User: A phenylalanine on a target helix, flanked by another phenylalanine and an arginine, lies in the middle of this binding site. The target is a methyltransferase small domain-containing protein from Candidatus Komeilibacteria.

Its sequence: MSLNAAQKKQMALQRRLHRHKRYSVDIELAPGYTLNGLIVGPGILRPEVTTSLYLARYLFFRNGLYLNKRALDLGSGCGIQGIVLGLYGAKDIVFSDITRESIRNTTENVKRFRLSNNAKIIRSDLFQNIRQKFDRIVFNHPFFPDVPKAGDIFEIATLAPGELIQRFLKNAKTHLYPDGVIVMPYFHLGGPINDPAKQAPKHGYSVRENWRLKIHSGSQQGLVSIYELRLQ

The starting minibinder, 80 residues long: NYTDIIEIVMKADADGEIFPKDDINELFQLFMELMDLREEYKEKKEEGADEKVLKKIKKKIKKVAKKILKKVKYMLKKKK

Here is the predicted structure of the unmutated complex.
């Protein structure tokens, strides 16, 4: 499957933005609440201008969802999601990503935010190296329906064939405690193939859209949803 | 002002029963919309957008801020 013209235009914008070097950024989670000094490694998905920002804000506001719970930040990138989980009440957090670059970046930020004592960092292709079960799984998955080039960290973060979300939804079932919840965002320009609302029911999940907003800022402008998935 | 409101809502979300979840979710939606508009304003100002564009975004920010205050008043009145 190939990208349509609008998706190609978005991917070109995203590739230009992700030719960056290592930098530090402050993330406003809410008025008066800022995550200061988050490090973003070279080429790692920018949390301040992408859908990652809105997922982080959602997790901040919904800290009751994960208070004293065991959580997984799958596809952690710079680690922003798991860092929010850890700072705002998760019992412990596993961070995981398939790329060494993301693992290095997550590791640095976990130390900077003083989360080392309740964090584990595991390099894994989805659940291949993960044995634990979780109360909460957060997965900011790649949205755009194409095959990433091996070794290209930008493409690995942004492109996935439909096989990835199917494998995730299938294998997550054995990594959830009873009453476990999966949290997934979606930028709707990605279309149906990687859309959790379209794909999760096929695997026996109920899907609740707890948040929807048309975004007018940053690099991923348009309709964004945040879904909570539960086994039926 | 917002800091106090946010702290109350987060504590209520954590404790589970002080406010209905739909009210908490609506207030989260309004705060996210507020922050998106503030970022849009900042970006347009940095790009050199004209005064008319900036004024329009500020008007939207004021409308959302009023909705937040109205929602908070409703939630506090309903709790009593």
């Amino acid at each position: 499957m190939s990208l349509n013209a609008a998706q190609k235009k978005q991917m070109a914008l995203q590739r230009r933005l992700h030719r960056h070097k290592r930098y530090s950024v402050d993330i406003e989670l809410a008025p008066g609440y800022t995550l200061n000094g988050l490090i973003v490694g070279p080429g790692i998905l920018r949390p301040e201008v992408t859908t990652s920002l809105y997922l982080a804000r959602y997790l901040f506001f919904r800290n009751g969802l994960y208070l004293n719970k065991r959580a997984l930040d799958l596809g952690s990138g710079c680690g922003i999601q798991g860092i929010v989980l850890g700072l705002y009440g998760a019992k412990d957090i596993v961070f995981s990503d398939i790329t060494r670059e993301s693992i290095r970046n997550t590791t640095e930020n976990v130390k900077r935010f003083r989360l080392s004592n309740n964090a584990k960092i595991i390099r894994s292709d989805l659940f291949q190296n993960i044995r634990q079960k979780f109360d909460r799984i957060v997965f900011n998955h790649p949205f755009f329906p194409d095959v990433p080039k091996a070794g290209d960290i930008f493409e690995i973060a942004t492109l996935a064939p439909g096989e990835l979300i199917q494998r995730f939804l299938k294998n997550a079932k054995t990594h959830l405690y009873p009453d476990g919840v999966i949290v997934m965002p979606y930028f709707h320009l990605g279309g149906p193939i990687n859309d959790p609302a379209k794909q999760a029911p096929k695997h026996g999940y109920s899907v609740r859209e707890n948040w929807r907003l048309k975004i007018h800022s940053g690099s991923q402008q348009g309709l964004v949803s945040i879904y909570e998935l539960r086994l039926q | 002002n917002y800091t106090d409101i946010i702290e109350i809502v987060m504590k209520a979300d954590a404790d589970g029963e002080i406010f209905p979840k739909d009210d908490i979710n609506e207030l989260f939606q309004l705060f996210m919309e507020l922050m998106d508009l503030r970022e849009e304003y900042k970006e347009k100002k940095e790009e050199g957008a004209d005064e008319k564009v900036l004024k329009k975004i500020k008007k939207k920010i004021k409308k959302v801020a009023k909705k937040i205050l109205k929602k908070v008043k409703y939630m506090l009145k309903k709790k009593k």

How do they meet?

Expert: All structures and outcomes here are computed by a model judging predicted interfaces, and none is measured. That phenylalanine is target Phe61, which the binder's first and second helices both touch. The first runs past target Pro31, Tyr33, Phe60 and Arg62. The second stretches across target Arg57 and Trp211 to the loop from His216 to Gly218.

User: What does arginine in place of the binder's Glu39 do?

Expert: This mutant scores below the starting design. Glu39, on the second helix, rests against target Ser217, whereas arginine only grazes target Glu48. The salt bridge from binder Asp22 to target Arg208 also goes, so the cost may be spread along the helix.

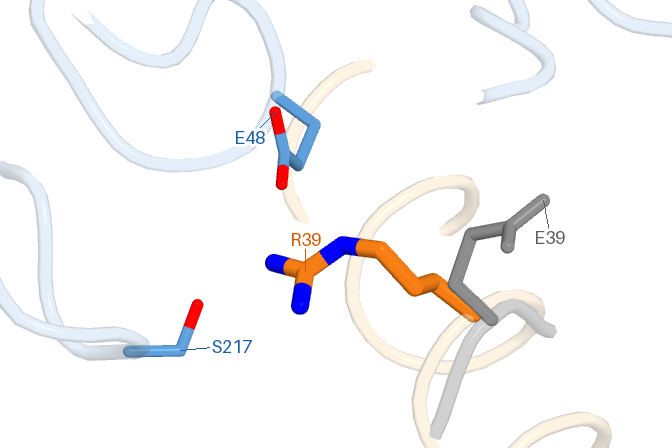
Arginine (orange) in place of Glu39 (gray), with target Glu48 and Ser217 in blue and the old binder laid onto the new pose. Only one of the repeated predictions is pictured each time, with dashes for its possible hydrogen bonds; some don't hold up in repeat predictions, and the text doesn't count them.

User: And leucine in place of Ala14, on the first helix?

Expert: It is less likely to bind than the start, by the model. Alanine sits lightly against target Asn63, Gly64 and Leu67. With leucine the binder shifts, and position 14 makes a backbone hydrogen bond to target Arg208, while binder Ile6 leaves target Pro31. The larger side chain may fit the original arrangement poorly.

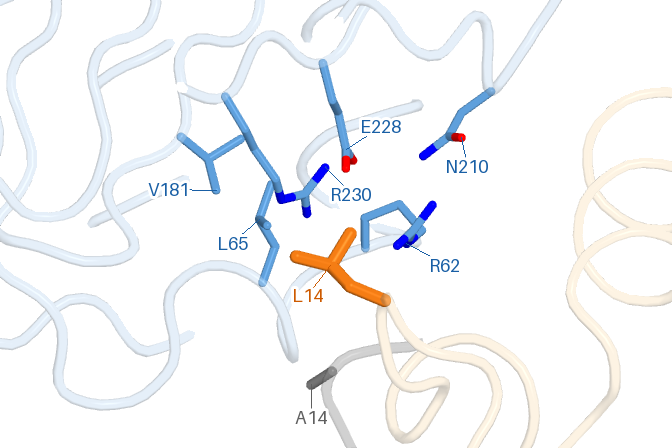
Leucine in place of Ala14, with target Arg62, Leu65 and Asn210, the old binder overlaid on the new pose.

User: What about isoleucine in place of Phe31, with glutamine in place of Glu43?

Expert: The pair is predicted to be deleterious. Binder Phe31 lies against target Pro31 and Phe61, which isoleucine hardly reaches. Glutamine gives up Glu43's contact with target Ser217 and its hydrogen bond to the Gly218 backbone. Either loss on the second helix could be responsible.

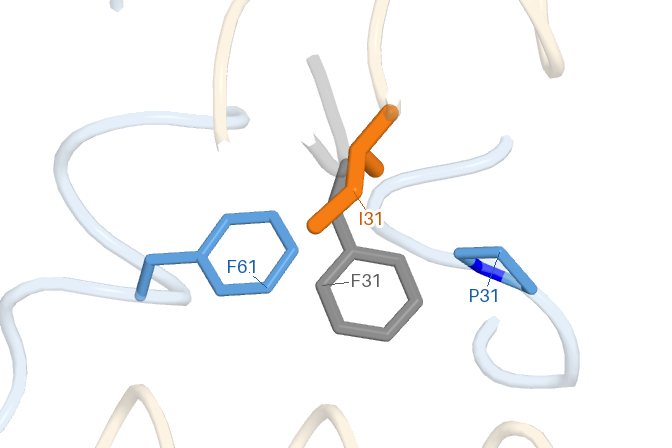
Isoleucine in place of Phe31, beside target Pro31 and Phe61.

User: How does arginine in place of Thr3 fare?

Expert: It scores below the start. Arginine keeps threonine's contact with target Tyr33 and adds a hydrogen bond to the Gly32 backbone. At the far end, however, binder Asp36 and Glu43 lose contacts with target Ser217, which may outweigh that gain.

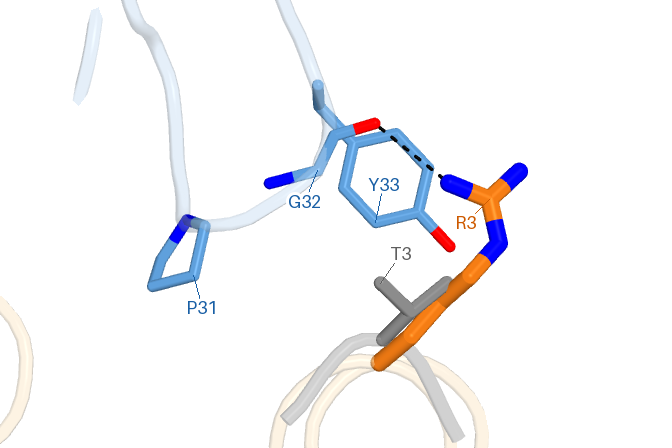
Arginine in place of Thr3, near target Pro31, Gly32 and Tyr33.

User: Asparagine in place of Phe31?

Expert: By the model, this mutant is far less likely to bind than the start. It cannot be placed reliably on the target, so its contacts are unknown. A small polar amide is probably a poor substitute for a ring covering the nonpolar surfaces of target Pro31 and Phe61.

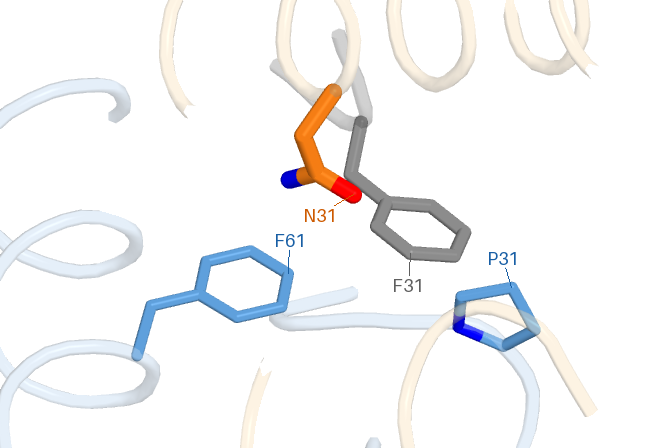
Asparagine in place of Phe31, shown with target Pro31 and Phe61.

User: What about glutamine in place of Phe28, with glutamate in place of Lys63?

Expert: This mutant scores above the start and becomes the running best. Binder Phe28, on the second helix, leans on target Phe61 and Arg62. Glutamine touches Phe61 and Trp211 and hydrogen bonds to the Phe61 backbone, which a phenyl ring cannot do. Position 63, on the third helix, has no lasting target contact before or after. That makes glutamine the likelier cause, though neither swap is tested alone.

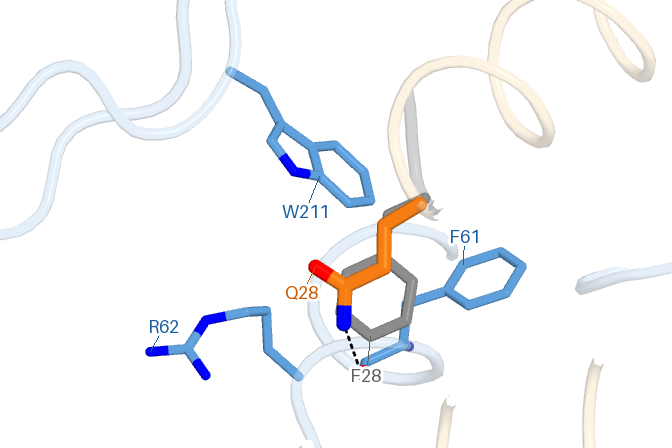
Glutamine in place of Phe28, among target Phe61, Arg62 and Trp211.

User: On that background, what does leucine in place of Ala14 do?

Expert: It is predicted to be strongly deleterious. Leucine presses against target Gly64 and Leu67, which alanine only brushes, and neighbouring binder Asp13 loses its hydrogen bond to the target Asn63 backbone. Leucine fares poorly on both backgrounds, suggesting there is little room here.

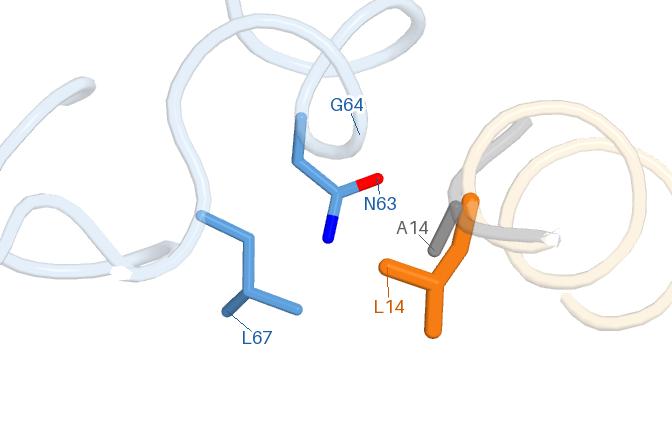
Leucine in place of Ala14, next to target Asn63, Gly64 and Leu67.

User: And lysine in place of Met32?

Expert: That scores far below the running best. Met32, midway along the second helix, nestles against target Tyr54, Arg57 and Trp211. The mutant has no dependable predicted pose, but a positive charge would plausibly be costly in a largely aromatic patch beside an arginine.

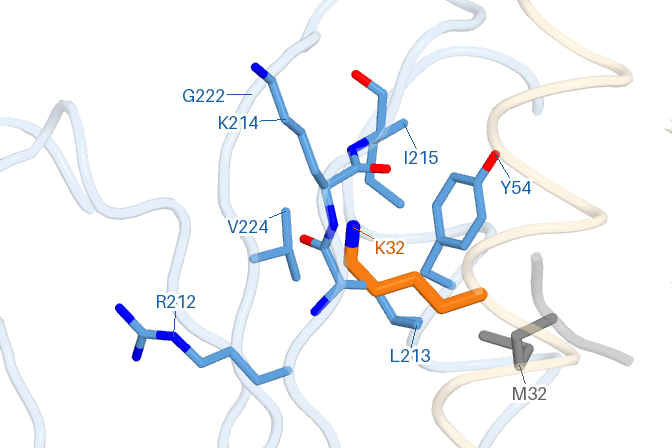
Lysine in place of Met32, laid onto the earlier pose, with target Tyr54, Leu213 and Ile215.

User: How about tyrosine in place of Asp22, plus methionine in place of Glu43?

Expert: The model makes this mutant less likely to bind. Tyrosine loses Asp22's faint contact with target Arg208. Methionine still touches target Ser217 but lacks glutamate's hydrogen bond to the Gly218 backbone. That bond may matter, although the swaps cannot be separated.

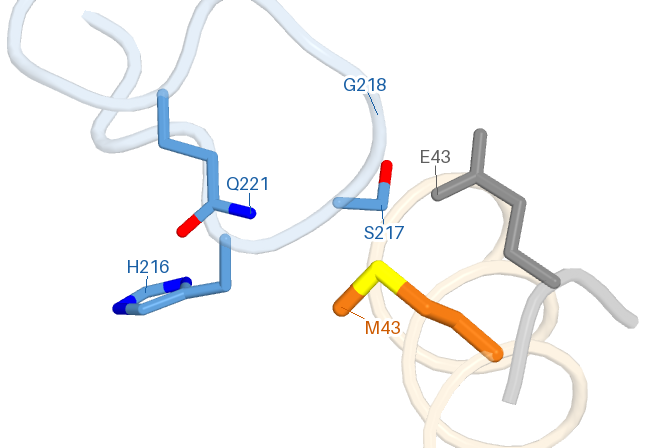
Methionine in place of Glu43, by target His216, Ser217 and Gly218.

User: What happens with glutamine in place of Asp13?

Expert: The swap is predicted to be deleterious. Asp13 forms a salt bridge with target Arg62 and hydrogen bonds to the backbone of Asn63 and Gly64. Neutral glutamine merely rests on Gly64, and new hydrogen bonds elsewhere apparently do not compensate.

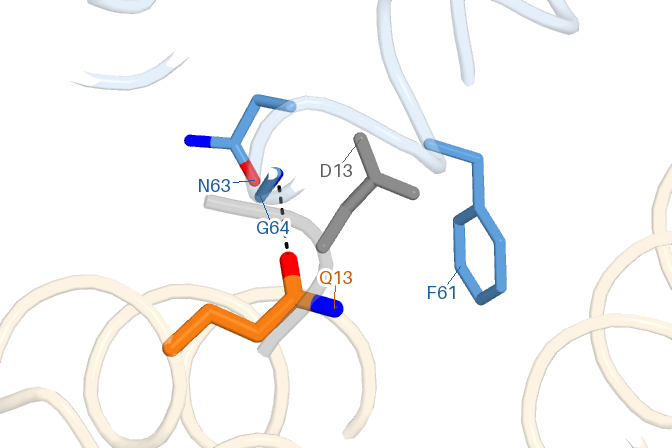
Glutamine in place of Asp13, with target Phe61, Asn63 and Gly64, the old binder overlaid on the new pose.

User: Tryptophan in place of Met35, together with glutamine in place of Glu43?

Expert: This mutant is much less likely to bind, by the model. Binder Met35 fits among target Glu28, Ala30, Pro31 and Arg57, while Glu43 reaches the Ser217 loop. No trustworthy pose emerges after the swaps. Tryptophan may be too bulky, but the glutamine could contribute too.

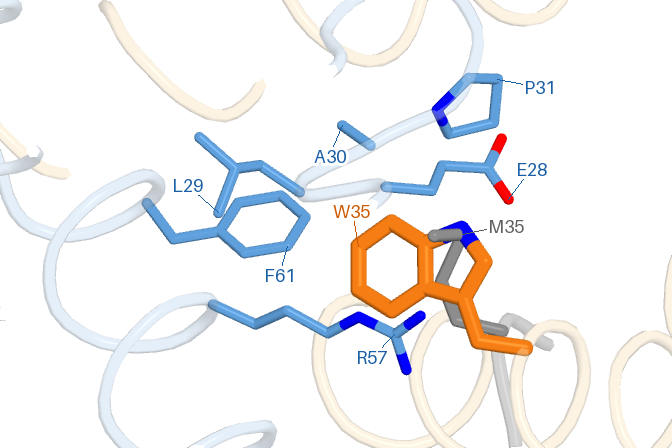
Tryptophan in place of Met35, with target Glu28, Ala30, Pro31 and Arg57.

User: What of aspartate in place of Asn25, with phenylalanine in place of Glu43?

Expert: Together they score far below the running best. Position 25 trades a hydrogen bond to target Trp211 for salt bridges with Arg62 and Arg208. Phenylalanine touches target Gly218 without glutamate's hydrogen bond, and binder Gln28 and Asp36 also lose bonds to the target backbone. Those losses may outweigh the new charge pairs.

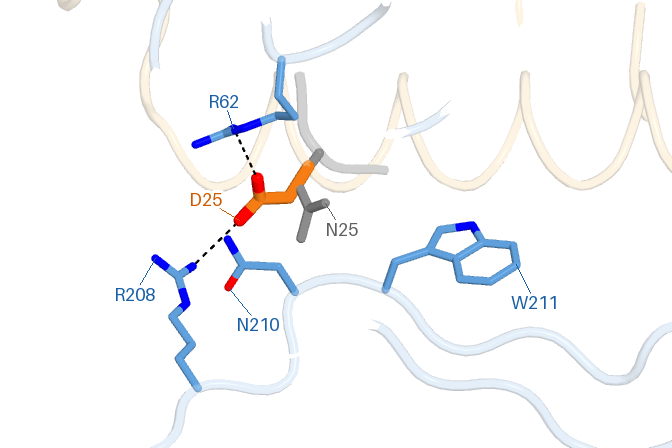
Aspartate in place of Asn25, among target Arg62, Arg208, Asn210 and Trp211.

User: And serine in place of Asp22?

Expert: It is predicted to be neutral, and the running best keeps its aspartate. In that design Asp22 only skims target Arg208, and serine makes no stable contact, so there seems little to lose. Binder Asp36 also loses contacts with target His216, without evident cost.

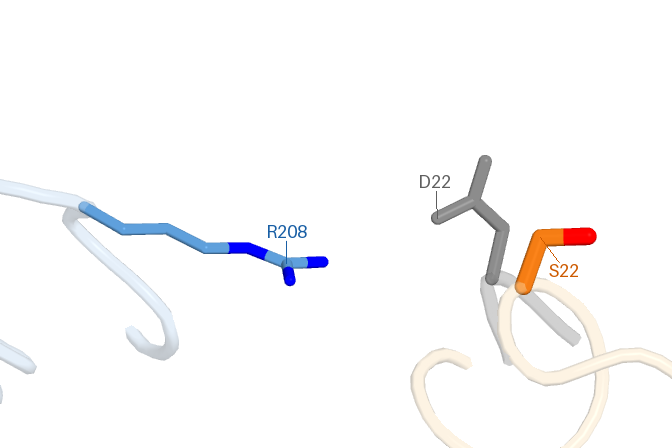
Serine in place of Asp22, shown with target Arg208.

User: What does glutamate in place of Met35 do?

Expert: The mutant scores far below the running best, and the model cannot settle on its pose. Methionine's flexible, nonpolar chain suits target Ala30 and Pro31. Glutamate would probably bury a charge there, close to target Glu28, at a cost that nearby Arg57 does not repay.

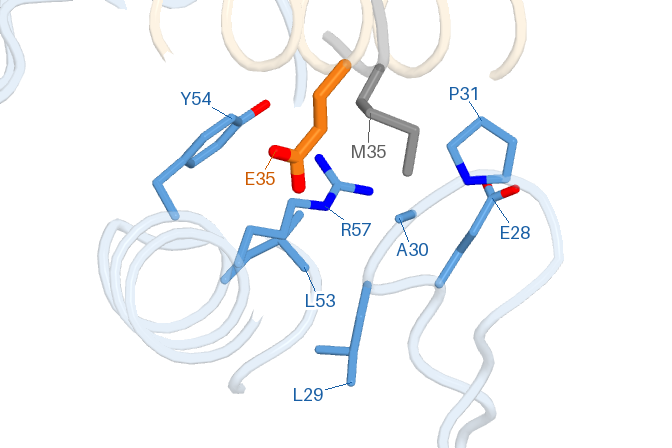
Glutamate in place of Met35, laid onto the earlier pose, with target Glu28, Ala30, Pro31 and Arg57.

User: How about isoleucine in place of Glu7, with serine in place of Asp36?

Expert: The combination is predicted to be strongly deleterious. Position 7 makes only glancing contact in either form. Asp36 hydrogen bonds to target Tyr54, His216 and Ser217 and lies against Ile215, whereas the shorter serine retains just a bond to the His216 backbone. Losing that network is the likelier explanation, though it is not isolated.

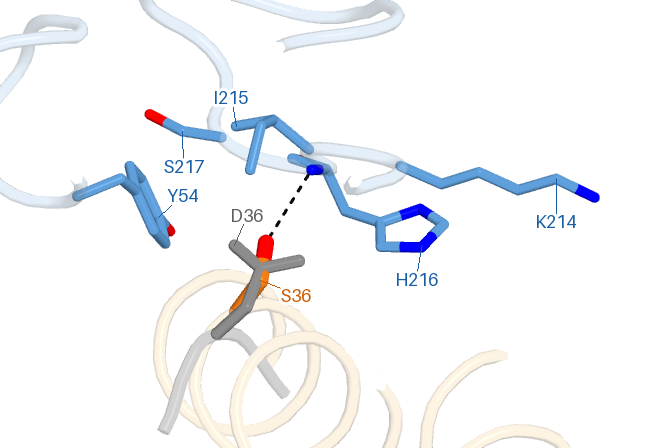
Serine in place of Asp36, near target Tyr54, Ile215, His216 and Ser217.

User: Arginine in place of Met10?

Expert: This mutant is more likely to bind, by the model, and becomes the running best. Met10, on the first helix, touches target Phe60, Asn63 and Tyr88. Arginine lies along Phe60, Phe61 and Tyr88 and hydrogen bonds to the Phe60 backbone. Its long stem probably preserves the packing while its tip supplies a donor. Binder Glu7 also gains a hydrogen bond to target Tyr33, and Gln28 exchanges its bond to target Phe61 for one to Trp211.

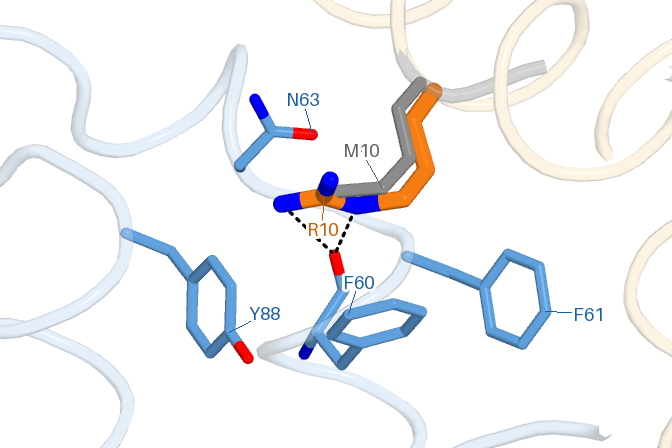
Arginine in place of Met10, with target Phe60, Phe61, Asn63 and Tyr88.

User: And glutamate in place of Asp13, with leucine in place of Asn25?

Expert: They score far below the new running best. Glutamate keeps the salt bridge to target Arg62 but loses the Gly64 backbone bond. Leucine touches target Asn210 without asparagine's hydrogen bond to its backbone. Binder Lys21 also ends up near target Arg208 and Arg230, so repulsion may add to the cost. Neither swap can be blamed alone.

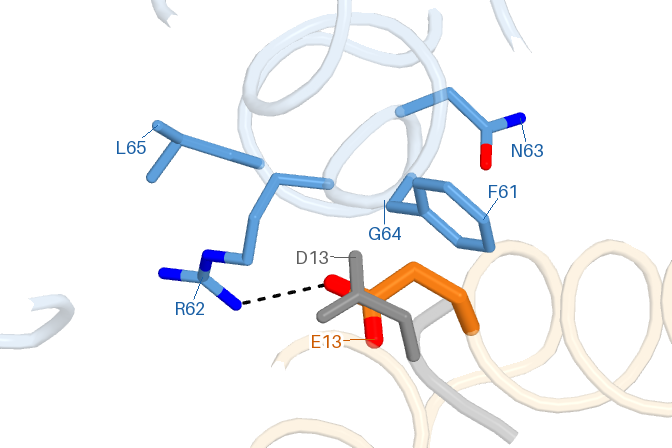
Glutamate in place of Asp13, beside target Arg62, Asn63 and Gly64.

User: Which design comes out best overall?

Expert: It is the one with arginine in place of Met10, glutamine in place of Phe28 and glutamate in place of Lys63. It scores far above the start, and its interface is predicted with confidence.

Its sequence: NYTDIIEIVRKADADGEIFPKDDINELQQLFMELMDLREEYKEKKEEGADEKVLKKIKKKIKEVAKKILKKVKYMLKKKK

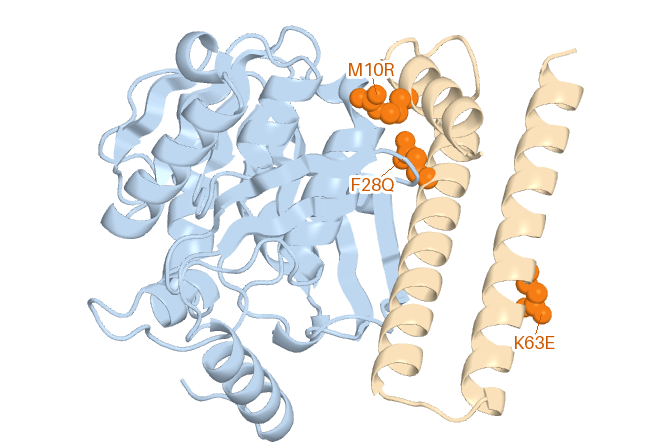
The whole final complex, with the target pale blue, the binder pale orange and the side chains that differ from the start as orange spheres.

User: So what does this target want from a binder?

Expert: The predictions favor a nonpolar centre on the binder's second helix: aromatic Phe31 against target Pro31 and Phe61, flexible Met32 against Tyr54 and Trp211, and Met35 against Ala30 and Pro31.

Around it, they favor polar side chains that reach the target's backbone. Binder Arg10 bonds to target Phe60, and Asp13 bonds to Gly64 while pairing with Arg62. On the evidence of paired swaps only, they also favor amides at binder positions 25 and 28, near target Asn210 and Trp211, and carboxylates at 36 and 43, along the Ser217 loop. Binder position 22 tolerates serine.

They disfavor isoleucine or asparagine at binder position 31, lysine at 32, glutamate at 35, leucine's bulk at 14, and arginine at 3 or 39. New salt bridges or hydrogen bonds do not ensure a predicted gain when existing contacts are lost along the way.